The site on acyl carrier protein phosphodiesterase from Reinekea posed a mixed chemical problem: aspartates, arginines and lysines lay among hydrophobic side chains, all facing one 64-residue minibinder. Every structure and outcome below was computed, not measured.

Target: MNFLGHCLFSDDTPAALAGSLWPDFARRPAEGTCSASFFSHFDRHQYIDRLTDNSEILLPVREQLRPVFRKTTPVIIDMMLDHHIAIHWRNYHSLPLEQFSNAAYAKIAAFDELPAPERLQRTLSSMMQYDWFVGYRSRKGIHNALLGVARRVRFQNPIEQNAPLAIDWTYDFESTLDQYIDMLRSHI

Starting binder: DELAYELVAAMQATAAKLKDPESKKLLEEQAAGYKAFVDAGNKGPDSGVDFMITKKLLKEFKKD

This is the structural model for those sequences.
Amino acid sequence: MNFLGHCLFSDDTPAALAGSLWPDFARRPAEGTCSASFFSHFDRHQYIDRLTDNSEILLPVREQLRPVFRKTTPVIIDMMLDHHIAIHWRNYHSLPLEQFSNAAYAKIAAFDELPAPERLQRTLSSMMQYDWFVGYRSRKGIHNALLGVARRVRFQNPIEQNAPLAIDWTYDFESTLDQYIDMLRSHI
Amino acid sequence: DELAYELVAAMQATAAKLKDPESKKLLEEQAAGYKAFVDAGNKGPDSGVDFMITKKLLKEFKKD
Repeated sequence: MNFLGHCLFSDDTPAALAGSLWPDFARRPAEGTCSASFFSHFDRHQYIDRLTDNSEILLPVREQLRPVFRKTTPVIIDMMLDHHIAIHWRNYHSLPLEQFSNAAYAKIAAFDELPAPERLQRTLSSMMQYDWFVGYRSRKGIHNALLGVARRVRFQNPIEQNAPLAIDWTYDFESTLDQYIDMLRSHI
Repeated sequence: DELAYELVAAMQATAAKLKDPESKKLLEEQAAGYKAFVDAGNKGPDSGVDFMITKKLLKEFKKD
């Protein structure tokens, strides 16, 4: 899962939400520097990533993507899951996506147990300015997000040319992605 | 920085194991280009290396 998915599976507090995103920006902080809620959500992020990378439910999705996306396949699946979650948001959460996203950004920004990594600060500022989670709902929004990922790989990769395939496969695998999310909800 | 050089090493190790000459050449070129990027941009906290993406790619390359 990417940023939206990790926020969906987080408790609704600054420490939980910051902890849920932190593994994408920095290594685990030393014990005793943060609340138990921060560390439990840091570890939950890692657990969710391990399940996403290894789930047999997602095997058909990995096999479809691997010939095209090669080593970038796990990153693409994470983006497909966030696109699916944003499209079907009403199935997973009671608040409208716009309200959930703005509350989540504000809570992450309010986290004060540690100085945020500079890269987290810049990403959060961009997320707030352009409302990334709401943007993930549209084909254009997720396409732009995939192009951003392609640029950040920093070497020649298949993402830009094949981004439309990943988006179309999100729709083809709708029931499979939903089944995976339901399985994940029973384990969290 | 350290994570980026770990990824360079993992790409080179994978390329060394590849039997298909075209795939091997492509991955060697990708690794060399990425190393040049890391060498050129590796100054300060904003080196242009993405921690999330580098970590995910490194994990994937290490499966080989």

Each mutant was compared with the reference, the best design up to that point. Mutations were always in the binder.

## Mutant 1

Arginine was put in place of Tyr34 (helix 2), which lay against target Arg154 and Phe155, and proline in place of Val49 (helix 3), whose backbone hydrogen-bonded to target Arg119. The predicted outcome was a large loss of affinity, with no reliable binding mode. Charge repulsion or a distorted helix may have been responsible.

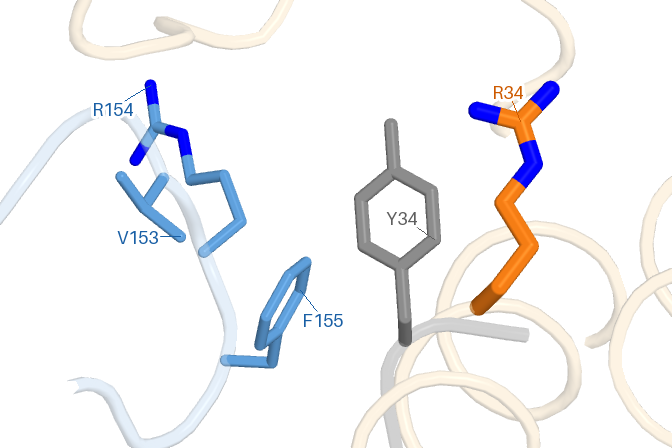
Arginine at 34 overlaid on the earlier pose, with Arg154 and Phe155 (old side chain gray, new orange, target blue). Only one of the repeated predictions is pictured each time, with dashes for its possible hydrogen bonds; only those that persist from model to model count as bonds in the text.

## Mutant 2

Isoleucine replaced Leu26, which grazed target Gln156; serine replaced Phe51, which covered target Asp24, Phe25 and Ala26; and asparagine replaced Glu60, which paired with target Arg66. The modelled interface was far worse than the reference's, its placement uncertain. Losing an aromatic ring or a salt bridge could each have contributed.

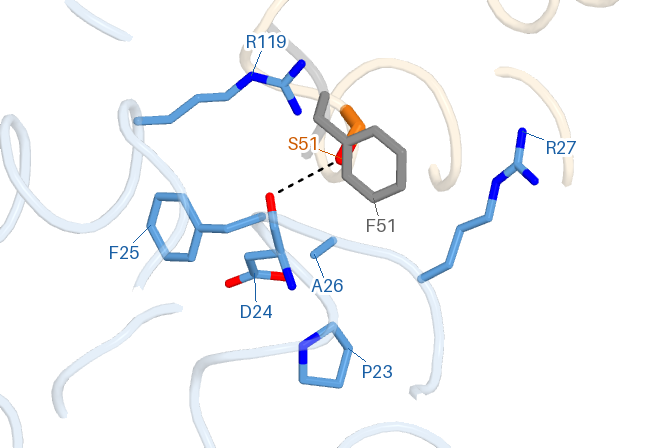
Serine at 51, with target Asp24, Phe25 and Ala26.

## Mutant 3

Glycine replaced Ile53, which contacted target Val149, Arg152 and Val153, and lysine replaced Glu60, beside target Arg66 and Lys71. Recognition was predicted to deteriorate sharply, and no dependable complex emerged. Glycine removed hydrophobic bulk and lysine brought like charges together; either might have sufficed.

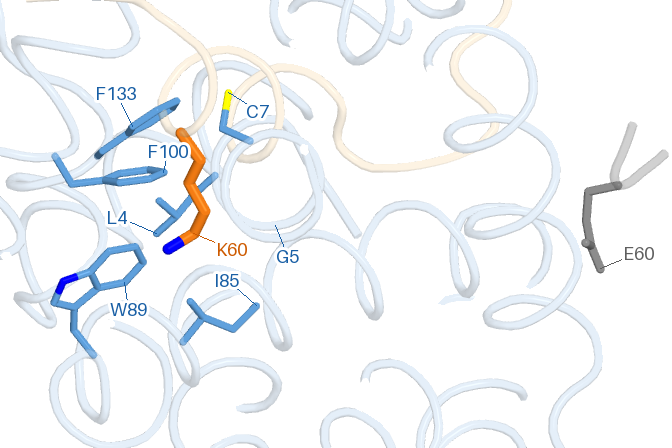
Lysine at 60 overlaid on the earlier pose, with target Leu4, Gly5 and Cys7.

## Mutant 4

Phenylalanine replaced Met11 (against target Phe155), alanine replaced Pro45 (grazing target Arg119), and glutamine replaced Leu57 (against target Thr72, Val153 and Phe155). Predicted affinity fell steeply, with no settled pose. A polar amide on that largely hydrophobic patch was one plausible cause.

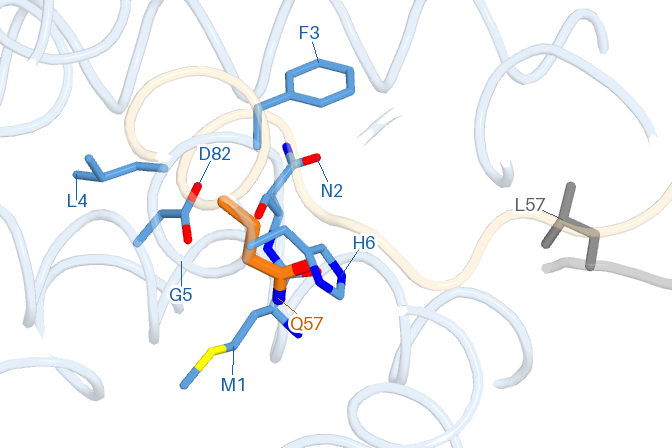
Glutamine at 57 overlaid on the earlier pose, with target Phe3, Leu4 and His6.

## Mutant 5

Histidine replaced Leu3 and lysine replaced Asp46, residues that only brushed target Arg27 and Arg122 respectively, while arginine replaced Leu57 on the hydrophobic patch. The computed interface was much poorer and could not be placed reliably. Position 57 again possibly needed a nonpolar residue, though no mutant isolated it.

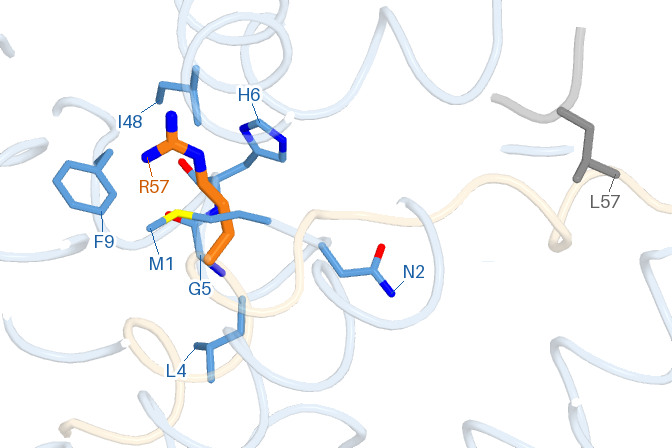
Arginine at 57 overlaid on the earlier pose, with target Met1, Leu4 and His6.

## Mutant 6

Lysine was put in place of Met52 (helix 3), which rested on target Phe3 and Asp24. Recognition was predicted to improve, and this mutant became the reference. Lys52 kept a backbone hydrogen bond to target Asp24 and added salt bridges to Asp24 and Asp78, while binder Lys56 exchanged target Asp49 for Asp53. A cation apparently suited this acidic cluster better than a neutral thioether.

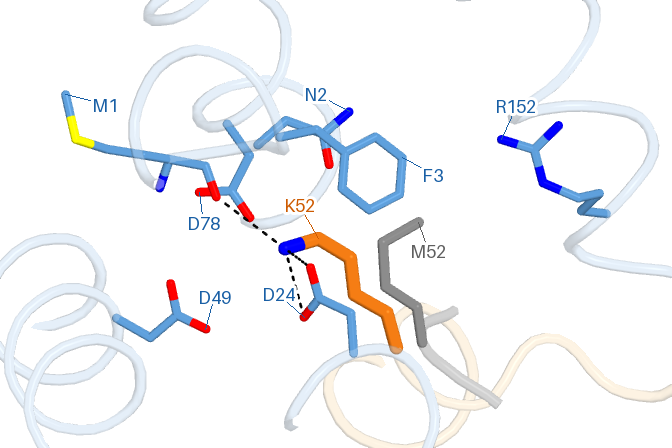
Lysine at 52, with target Phe3, Asp24 and Asp78.

## Mutant 7

Glutamine replaced Phe61, which lay against target Lys71 near the end of helix 3. A large loss of affinity was predicted, leaving no credible pose. The ring probably supplied nonpolar contact with the lysine's hydrocarbon chain that an amide could not.

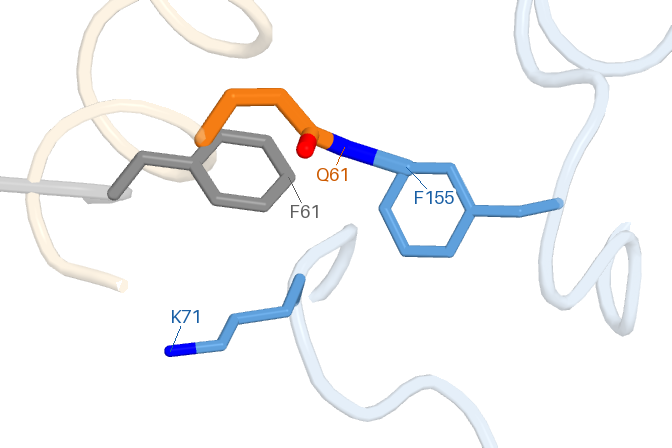
Glutamine at 61, with target Lys71 and Phe155.

## Mutant 8

Alanine replaced Gly48, whose backbone bonded to target Arg154; isoleucine replaced Leu57, then against target Lys71, Thr72 and Phe155; and tyrosine replaced Glu60, against target Lys71 and Pro74. The modelled interface surpassed the reference's, and all three were carried forward.

The binder shifted: Ala48 met target Phe25, Ile57 met Val153 and Phe155, and Tyr60 stayed on Lys71 and Pro74. Binder Glu6 gained a salt bridge to target Arg27, while binder Met11 left Phe155. Better hydrophobic fit may have helped, but no single mutation could be credited.

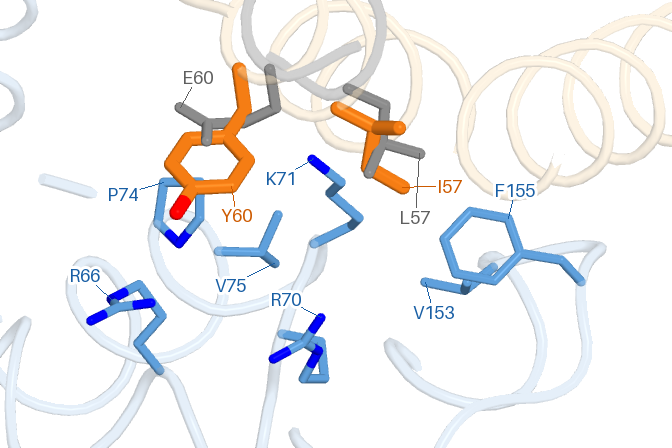
Tyrosine at 60 and isoleucine at 57, with target Lys71, Pro74, Val153 and Phe155.

## Mutant 9

Methionine was put back in place of Lys52, which touched target Asn2 and Phe3 and paired with Asp24. Recognition was predicted to deteriorate. Met52 still contacted Phe3 and Asp24 but formed no salt bridge, suggesting that the charge mattered in the shifted pose too.

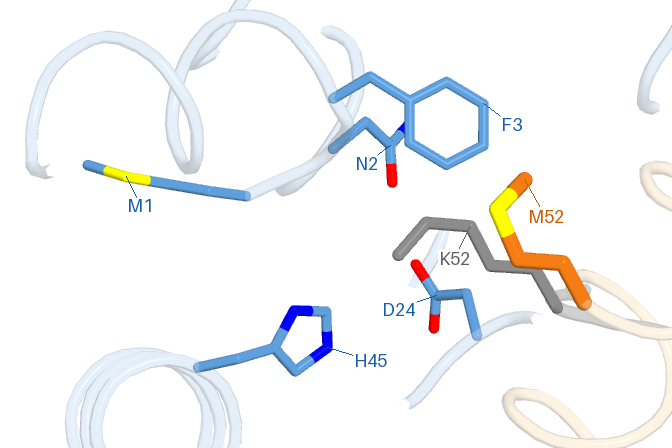
Methionine at 52, with target Asn2, Phe3 and Asp24.

## Mutant 10

Tryptophan replaced Tyr60, which lay on target Lys71 and Pro74. The predicted outcome was a large drop in affinity. Trp60 reached only Lys71, and binder Lys63 lost a hydrogen bond to target Asn54. The indole was perhaps too bulky to sit there.

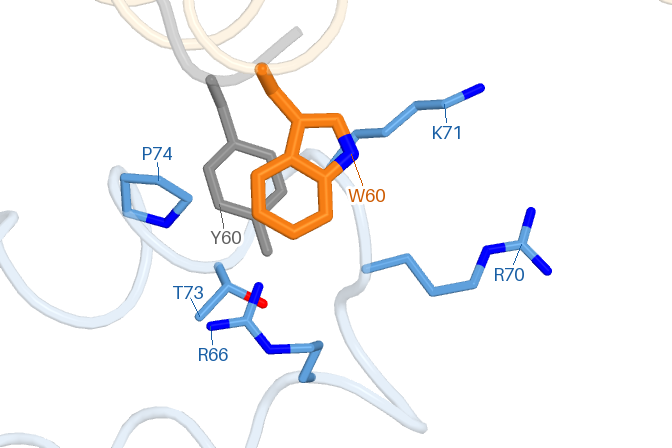
Tryptophan at 60, with target Lys71 and Pro74.

## Mutant 11

Glutamate replaced Gly33 (grazing target Arg154), lysine replaced Ser47 (against target Arg119), and arginine replaced Lys56 (paired with target Asp53 and Asp78). The computed interface was far inferior, with no trustworthy pose. Crowding at 33 or 56, or repulsion at 47, could have been the cause.

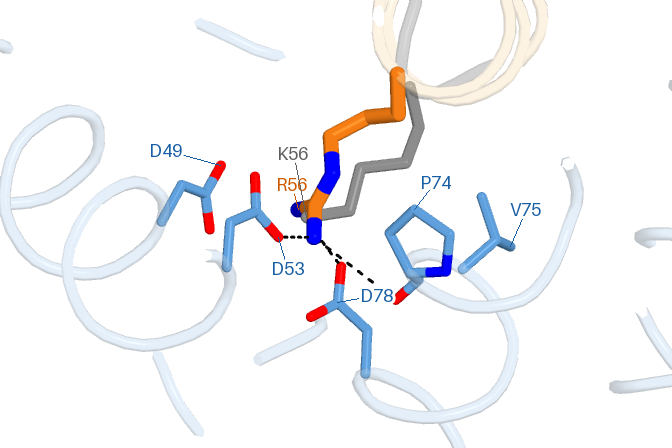
Arginine at 56, with target Asp53, Val75 and Asp78.

## Mutant 12

Tyrosine replaced Phe61, now touching target Lys71 and Phe155. Recognition was expected to worsen greatly, and the binder could not be positioned reliably. Only a hydroxyl had been added, so, as with glutamine, this position seemed intolerant of polar groups.

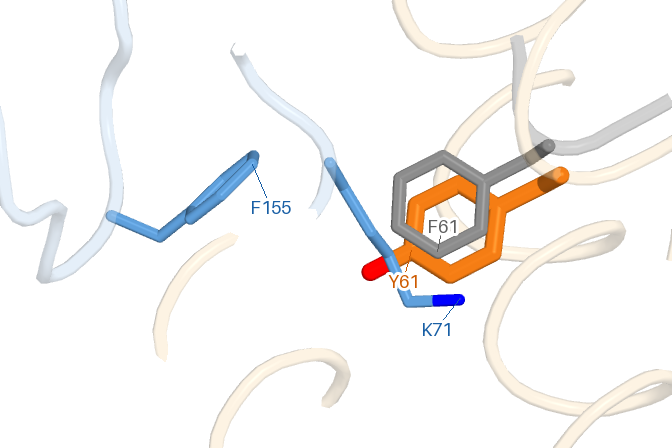
Tyrosine at 61, with target Lys71 and Phe155.

## Mutant 13

Leucine replaced Ala48, against target Phe25, and phenylalanine replaced Tyr60, against target Lys71 and Pro74. A loss of affinity was predicted. Leu48 additionally reached target Phe3, Asp24 and Thr123, and Phe60 kept both neighbors, but binder Lys59 lost its salt bridge to target Asp53. The larger leucine may have wedged the surfaces apart, although the missing hydroxyl could also have mattered.

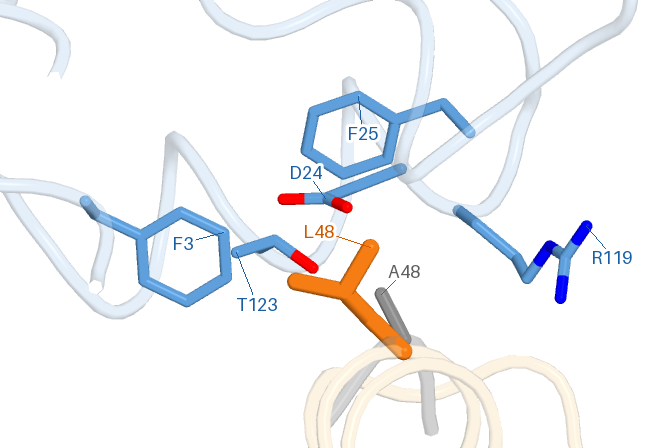
Leucine at 48, with target Phe3, Asp24, Phe25 and Thr123.

## Mutant 14

Histidine replaced Gln30 (helix 2), which hydrogen-bonded to the backbone of target Arg152 and Arg154, and glutamate replaced Tyr60, on target Lys71 and Pro74. The modelled interface was better, making this the new reference.

His30 kept the Arg154 bond and lay along target Val153, Arg154 and Phe155. Glu60 retained tyrosine's neighbors, and binder Asn42, Gly44 and Ser47 gained hydrogen bonds to target Arg122. A flat, hydrogen-bonding ring at 30 and an acid near Lys71 were both plausible contributors.

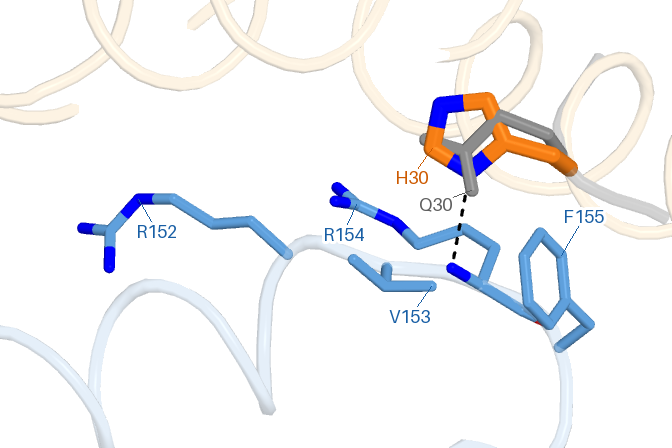
Histidine at 30, with target Val153, Arg154 and Phe155.

## Mutant 15

Glutamine replaced Tyr34, by now in only marginal contact with target Arg154. Recognition was predicted to decline. Gln34 nevertheless lay against Arg154 and hydrogen-bonded to it, so the contacts did not explain the result.

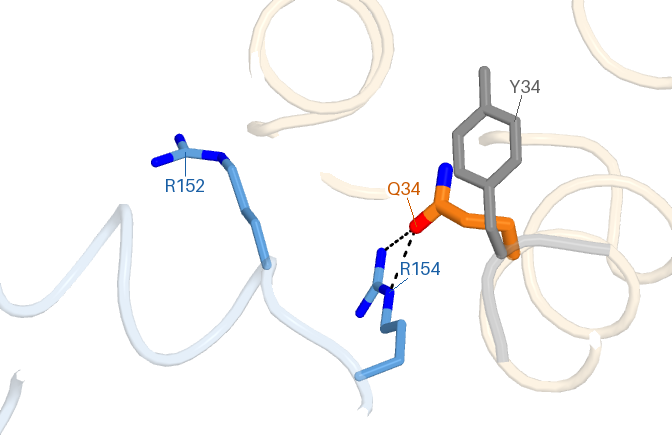
Glutamine at 34, with target Arg152 and Arg154.

## Mutant 16

Alanine replaced Val49 (against target Trp132 and Arg152), valine replaced Lys59 (paired with target Asp53), and aspartate replaced Glu60 (on target Lys71 and Pro74). Predicted affinity fell. Asp60 formed a salt bridge with Lys71, but Ala49 lost Trp132 and Val59 could not pair with Asp53. Those losses probably outweighed the gain.

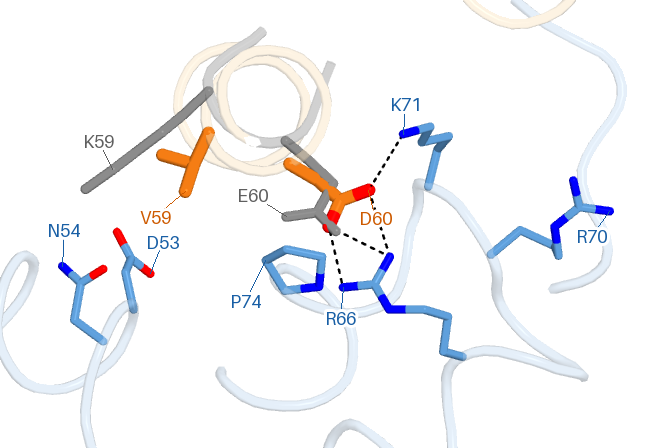
Aspartate at 60 and valine at 59, with target Asp53, Lys71 and Pro74.

## What the predictions favored

Mutant 14 was the best design, with a confidently modelled interface predicted to be far better than the starting one. It carried His30, Ala48, Lys52 and Ile57, with position 60 back at glutamate.

Final binder: DELAYELVAAMQATAAKLKDPESKKLLEEHAAGYKAFVDAGNKGPDSAVDFKITKKILKEFKKD

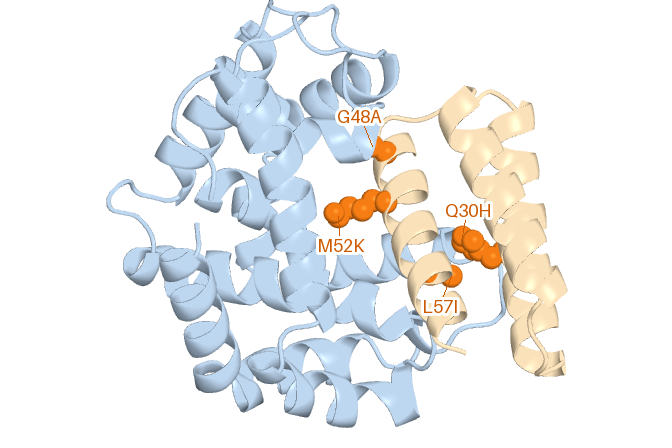
The final complex, with target pale blue, binder pale orange and changed side chains as orange spheres.

Helix 3 carried most of the interface. The predictions favored lysines at binder positions 52, 55, 56 and 59 facing target Asp24, Asp53 and Asp78, with the clearest evidence at 52. Binder acids at 2, 6, 46, 50 and 64 met the target's basic residues. Phe61 against target Lys71 and Phe155 tolerated neither substitute tested.

Less directly, the predictions favored alanine at 48, hydrophobic residues at 49, 51, 53 and 57, histidine at 30 along the target's Val153–Phe155 loop, and glutamate or tyrosine at 60. They argued against polar groups at 61, tryptophan at 60, methionine at 52 and glutamine at 34, and against assuming that more contacts meant higher predicted affinity.